# Shaping an antibody Fv against a Blastopirellula histidine kinase domain

A lone histidine stands out on the helical surface studied here. It belongs to the target, a signal transduction histidine kinase dimerisation/phosphoacceptor domain-containing protein from Blastopirellula, of which the sequence may represent one domain.

Target: MTADNGATSADAAARKEQLRQLGHDIKSYLGVVTMGFQALDGAKGDPEEFAELFGIIQEDGIKPLKQTVLDMVKLACEEE

Starting Fv: VH: EVQLVESGGGLVKPGGSLRLSCAASGFTFSSYDMSWVRQTPEKRLEWVATISEDGSDTYFPDSVQGRFTISRDNAKNSLYLQMNSLRAEDTAVYYCARTSRPGRFYYMDSWGQGTTVTVSS VL: DIVMTQTPLSLSVTPGQPASISCKSSQSHKRSFYSFLPNWYLQKPGQSPQLLIYLNQLRESGVPDRFSGSGSGTDFTLKISRVEAEDVGVYYCLQGFQLPFTFGGGTKVEIK

All structures and changes in binding were computed, and none was measured. Binder residues are labelled HC (heavy chain) or LC (light chain) and numbered sequentially along each chain; unlabelled residues belong to the target. Each step modified the best design so far, called the template. The first template had no reliable modelled position on the target.

## 1. CDR-H3, CDR-L1 and CDR-L3

With HC Pro102Ala, HC Tyr107Trp, LC Leu37Trp and LC Leu99Tyr, the predicted association was stronger than in the template, and all four were retained. A defined complex emerged, with HC Ala102 against Ser28 and Tyr29, HC Trp107 against Ser28, and LC Trp37 across Val32, Met35 and Gly36. LC Tyr99 made no persistent contact. Broad indole rings plausibly suited a helix face with small residues, although no substitution could be credited alone.

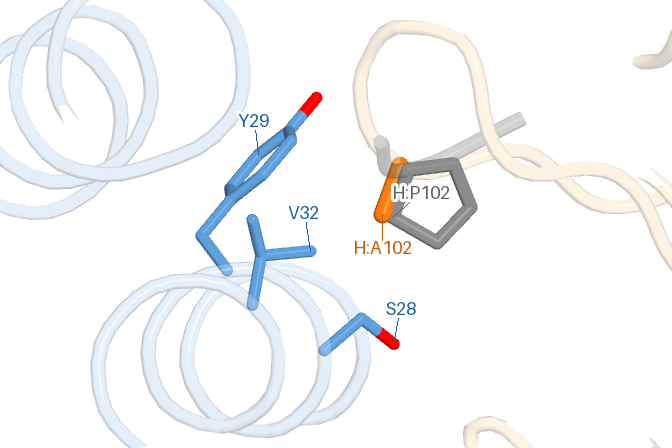
HC Pro102Ala beside Ser28, Tyr29 and Val32, with the old side chain gray, the new one orange and target residues blue. The close-ups each come from a single predicted structure, whose polar contacts are dashed; some don't hold up in repeat predictions, and the text doesn't count them.

## 2. CDR-L1 and the LC framework

Once LC Phe33Arg and LC Tyr54Arg were made, binding was expected to be far better, and this variant became the template. Where the framework tyrosine had grazed His24, Lys27 and Ser28, LC Arg54 lay against His24 and hydrogen-bonded to its backbone, its side chain and Ser28. Arginine's reach and multiple donors probably suited this polar patch.

LC residue 33 exchanged contact with Gly42 for a main-chain hydrogen bond to Glu49. HC Arg104 and HC Phe105 gained contacts with Asp60, while LC Ser32 settled against Glu52 and LC Tyr34 left Glu52 and Ile56.

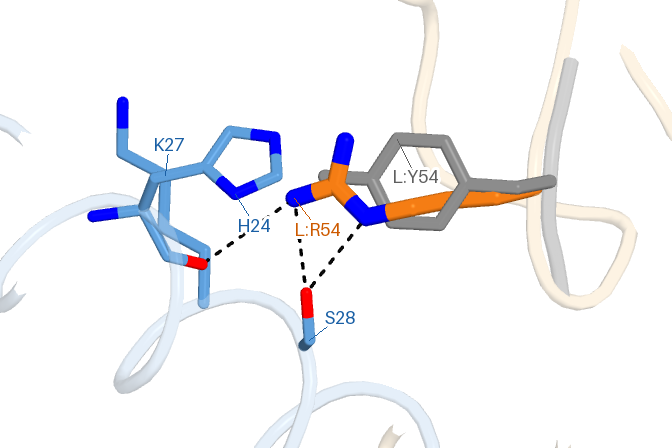
LC Tyr54Arg beside His24, Lys27 and Ser28.

## 3. CDR-H3, CDR-L1 and CDR-L2

HC Arg104Asp, HC Phe105Tyr, LC Ser32Phe and LC Leu55Asp were flagged for a large predicted affinity loss, with no reliable complex. In the template, HC Arg104 formed a salt bridge with Asp60, which aspartate would be expected to repel, and HC Phe105 covered Val32, Ile56 and Asp60. Bulk may also have disrupted the hydrogen bonds from LC Ser32 to Glu49 and Glu52, while a charge replaced LC Leu55 against Ser28.

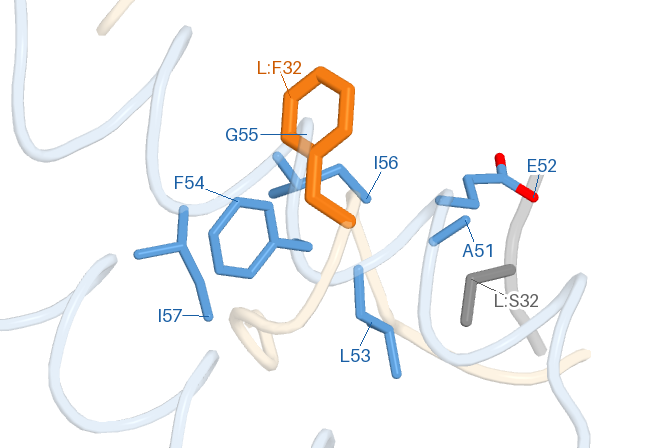
LC Ser32Phe laid onto the template's pose, near Glu52, Leu53 and Ile56.

## 4. CDR-H3 and the first two LC loops

Modelled binding strength for HC Ala102Pro, LC Tyr34His, LC Gln57Ser and LC Leu58Phe seemed far below the template's, and placement became uncertain. Proline returned to the position facing Ser28 and Tyr29. Shorter side chains may have lost the contacts of LC Tyr34 with Ala43 and Leu53, and of LC Gln57 with Met35 and the Gly31 backbone. LC Leu58 had been peripheral.

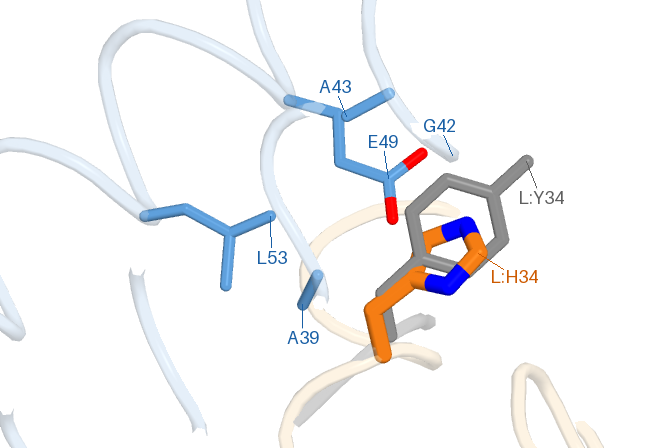
LC Tyr34His near Ala43, Glu49 and Leu53.

## 5. HC 105 and LC 37

In the HC Phe105Lys and LC Trp37His variant, the predicted association was much weaker, and no dependable pose remained. Both original rings had covered Val32, with HC Phe105 extending to Ile56 and LC Trp37 to Met35. A charged chain and a smaller polar ring were probably poor partners for this hydrophobic surface.

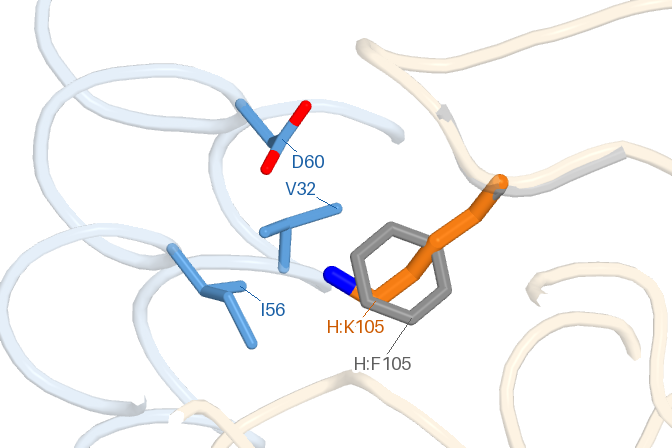
HC Phe105Lys laid onto the template's pose, beside Val32, Ile56 and Asp60.

## 6. LC 37 and LC 54

When LC Trp37Leu and LC Arg54Tyr restored two starting residues, binding was predicted to be far poorer. Leucine kept Met35 but lost Val32 and Gly36. Tyrosine still hydrogen-bonded to His24, but no longer to its backbone or Ser28. LC Ser32 also lost Glu49 and Leu53, and HC Phe105 lost Asp60. Hydrophobicity alone thus appeared not to replace the indole's breadth, though the two reversions were not separated.

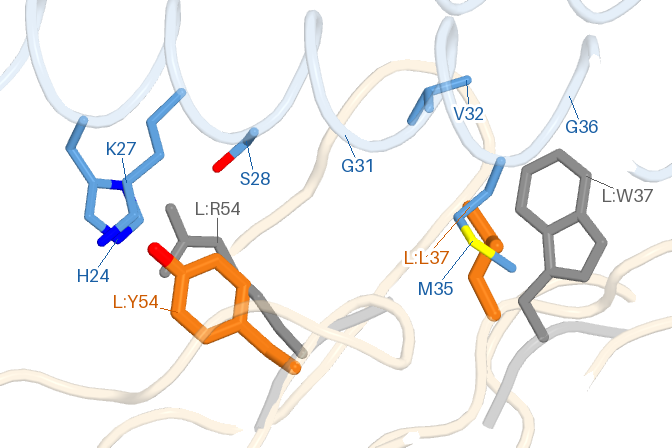
LC Arg54Tyr and LC Trp37Leu near His24, Ser28, Val32, Met35 and Gly36.

## 7. HC 32 and LC 58

HC Tyr32Trp with LC Leu58Pro drew a flag for a large predicted affinity loss and gave no settled complex. HC Tyr32 had only brushed Gln21, and LC Leu58 had skimmed Lys27, Ser28 and Gly31. Such faint contacts did not explain the result, although proline may have distorted CDR-L2.

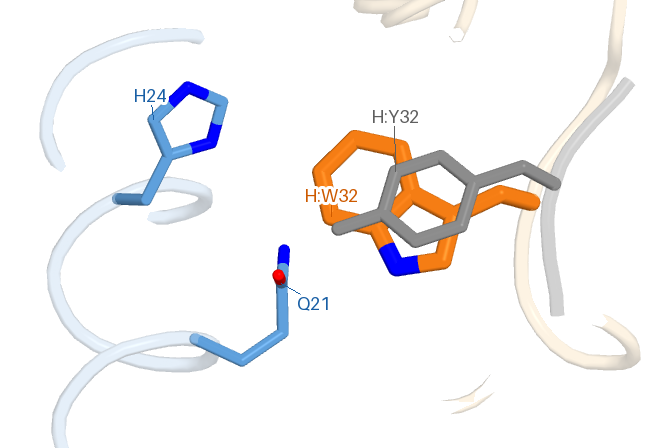
HC Tyr32Trp near Gln21 and His24.

## 8. LC 31 and LC 33

For LC Arg31Phe with LC Arg33Phe, computed binding strength seemed much lower, and the pose was unresolved. LC Arg31 had grazed Glu52, and LC Arg33 had bonded to Glu49 through its main chain. Neither formed a salt bridge, but their positive charge may have helped CDR-L1 approach this acidic region.

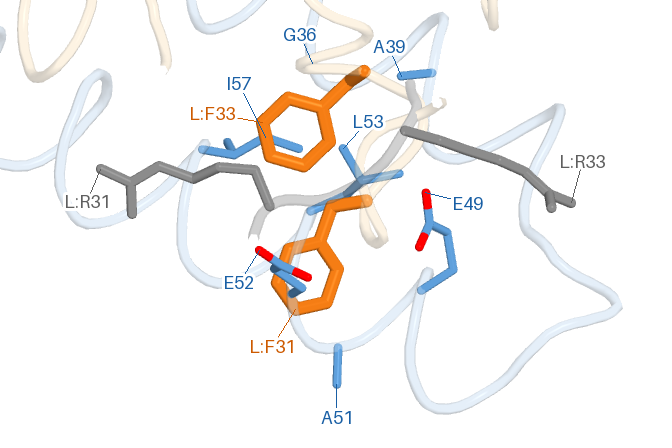
LC Arg31Phe and LC Arg33Phe laid onto the template's pose, near Glu49, Glu52 and Leu53.

## 9. LC 58 and LC 60

In the LC Leu58Tyr and LC Glu60Leu variant, the modelled association was far weaker than in the template. Tyrosine rested more fully on Lys27 and Gly31, but LC Leu55 lost Ser28, and LC residue 60 lost its faint contact with His24. The larger ring may have displaced its neighbours in CDR-L2.

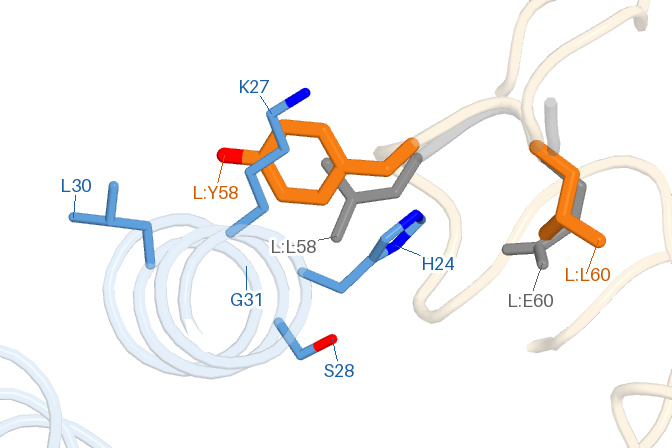
LC Leu58Tyr and LC Glu60Leu near His24, Lys27, Ser28 and Gly31.

## 10. LC 54 and LC 58

With LC Arg54His and LC Leu58Gln, binding was expected to be much poorer. Histidine retained the hydrogen bond to Ser28 but lost His24, perhaps for want of reach. Glutamine settled against Gly31 and HC Tyr32 against Gln21, while distant LC Ser32 lost contacts with Glu49, Glu52 and Leu53.

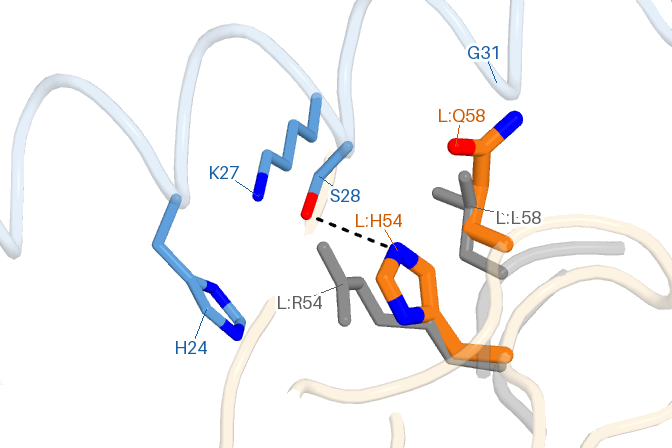
LC Arg54His and LC Leu58Gln near His24, Ser28 and Gly31.

## 11. Four aromatic or basic positions

HC Phe105Thr, LC Tyr34Asp, LC Arg54Tyr and LC Phe97Ser were flagged for a steep predicted drop in affinity, without a credible pose. Small polar residues replaced the rings covering Val32, Ala43, Leu53 and Ile56, the last also touched by LC Phe97 of CDR-L3. The arginine at His24 was removed too, so several anchors probably failed together.

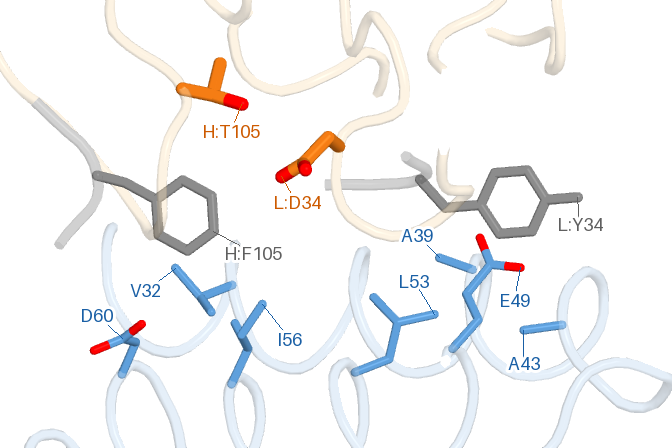
LC Tyr34Asp and HC Phe105Thr near Val32, Ala43, Glu49, Leu53 and Ile56.

## 12. HC 105 and LC 58

Predicted binding strength for HC Phe105Ile with LC Leu58Glu seemed far lower, and the Fv could not be reliably placed. Isoleucine preserved hydrophobicity but may not have spanned Val32, Ile56 and Asp60 as the ring had. Alternatively, the new charge near Gly31 may have been unfavorable despite nearby Lys27.

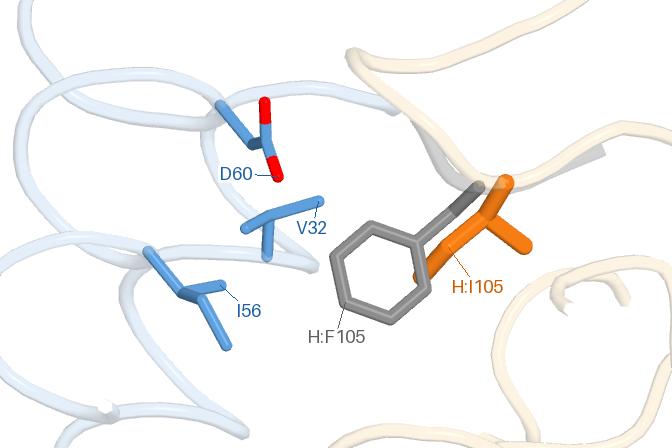
HC Phe105Ile beside Val32, Ile56 and Asp60.

## 13. HC 32 and HC 100

In the HC Tyr32Phe and HC Ser100Gln variant, the predicted association was stronger, and the pair entered the template. Phenylalanine lay against Gln21, which tyrosine had only brushed. Serine had made no lasting contact, whereas the longer glutamine hydrogen-bonded to Gln21 and rested on His24. This extension of the interface apparently outweighed the lost bond between LC Arg54 and the His24 side chain.

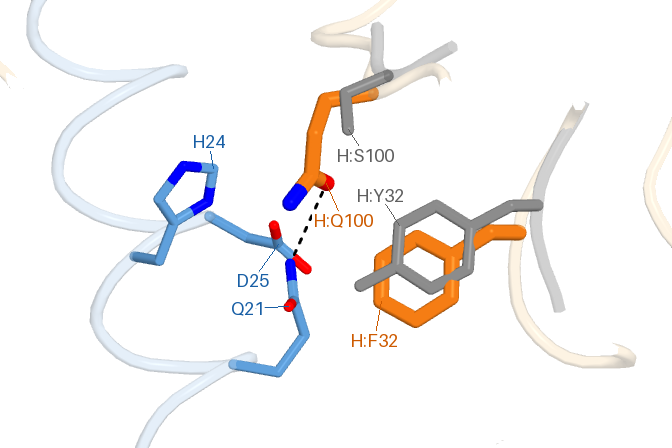
HC Tyr32Phe and HC Ser100Gln near Gln21, His24 and Asp25.

## 14. HC 104 and LC 35

After HC Arg104Lys and LC Ser35Arg, binding was predicted to be far poorer. Lysine preserved the interactions with Asp60. LC residue 35, previously just within reach of Leu53 and Ile56, formed a salt bridge with Glu52, and LC Arg31 formed one with Asp46. However, HC Phe105 lost Asp60, HC Trp107 lost Ser28, and LC Ser32 lost its main-chain bond to Glu52. The added ion pairs evidently did not compensate for a disturbed fit.

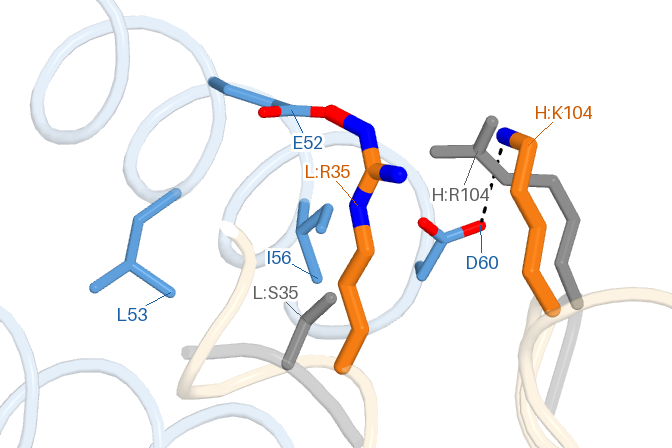
HC Arg104Lys and LC Ser35Arg near Glu52, Leu53, Ile56 and Asp60.

## 15. CDR-L1 and CDR-L2

LC Arg31Met, LC Tyr34Ser, LC Leu55Val and LC Gln57Lys were flagged for a large predicted affinity loss, in a different pose. Both new CDR-L1 residues lacked steady contacts, and LC residue 55 moved from Ser28 to Met35. LC residue 57 left Thr34 and Met35 for Ala39, Gly42 and Ala43, forming a salt bridge with Glu49. Removing the tyrosine may have freed that surface for the lysine.

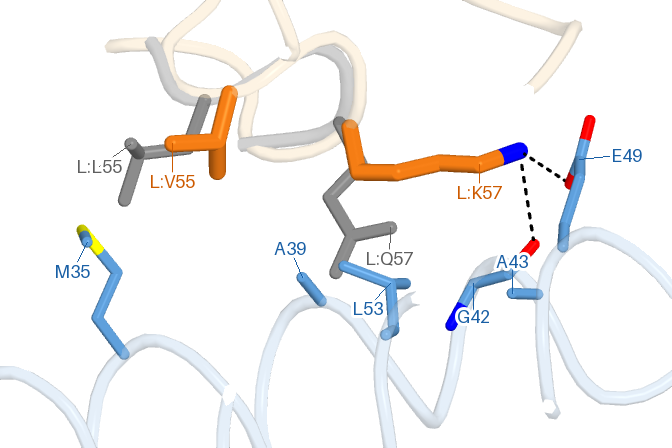
LC Gln57Lys and LC Leu55Val, with the old binder laid onto the new pose, near Met35, Gly42, Ala43 and Glu49.

## 16. The three LC loops

For LC Tyr34Glu, LC Leu55Phe, LC Leu58Lys and LC Phe97Trp, modelled binding strength seemed far below the template's. Glutamate surrendered the ring's contacts with Ala43, Glu49 and Leu53 and placed a like charge near Glu49, a plausible penalty. LC Phe55 extended to Gly31 and Val32, LC Trp97 kept Ile56, and LC Lys58 only grazed Lys27. HC Gln100 lost His24, and LC Ser32 no longer rested against Glu52 and Leu53.

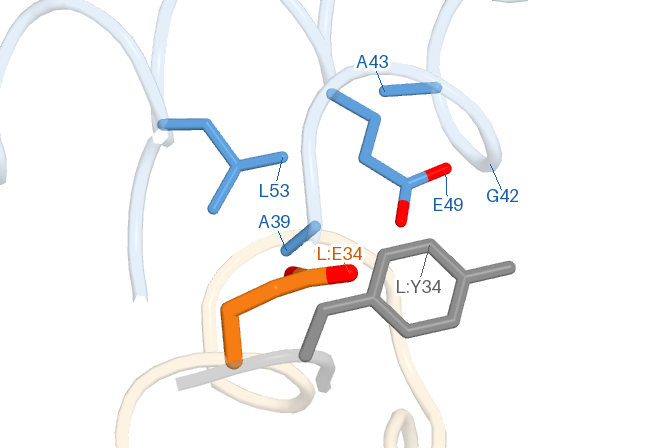
LC Tyr34Glu near Ala43, Glu49 and Leu53.

## The design and the target's preferences

The best design was that of step 13, combining the substitutions of steps 1, 2 and 13. It had a confidently modelled interface and was predicted to bind far better than the starting Fv.

Final Fv: VH: EVQLVESGGGLVKPGGSLRLSCAASGFTFSSFDMSWVRQTPEKRLEWVATISEDGSDTYFPDSVQGRFTISRDNAKNSLYLQMNSLRAEDTAVYYCARTQRAGRFYWMDSWGQGTTVTVSS VL: DIVMTQTPLSLSVTPGQPASISCKSSQSHKRSRYSFWPNWYLQKPGQSPQLLIRLNQLRESGVPDRFSGSGSGTDFTLKISRVEAEDVGVYYCLQGFQYPFTFGGGTKVEIK

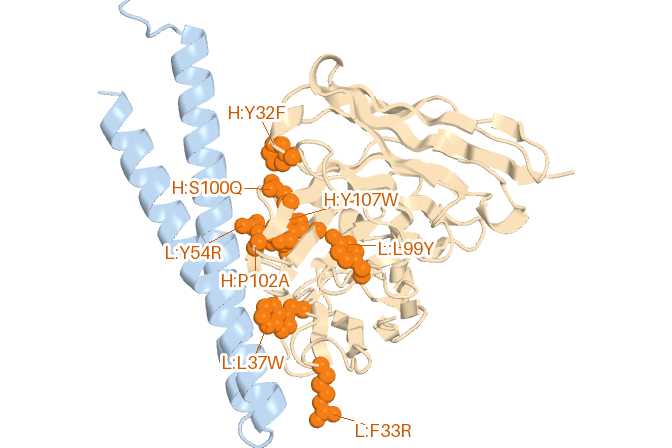
The final complex, with the target pale blue, the binder pale orange and side chains differing from the start as orange spheres.

Because substitutions were always made in groups, individual roles remained inferences. At Gln21, His24 and Ser28, the predictions favored long hydrogen-bonding side chains, LC Arg54 and HC Gln100, flanked by HC Phe32, HC Trp107, LC Leu55 and a small HC Ala102. The hydrophobic surface of Val32, Met35, Leu53 and Ile56 was best served by aromatic rings: LC Trp37, HC Phe105, LC Tyr34 and LC Phe97. The acidic residues suited HC Arg104 at Asp60 and a small LC Ser32, within a basic loop, at Glu49 and Glu52.

The predictions argued against shrinking or charging those rings, replacing LC Arg54 or LC Leu58, placing acids near Glu49 or Asp60, and gaining salt bridges at the expense of existing packing.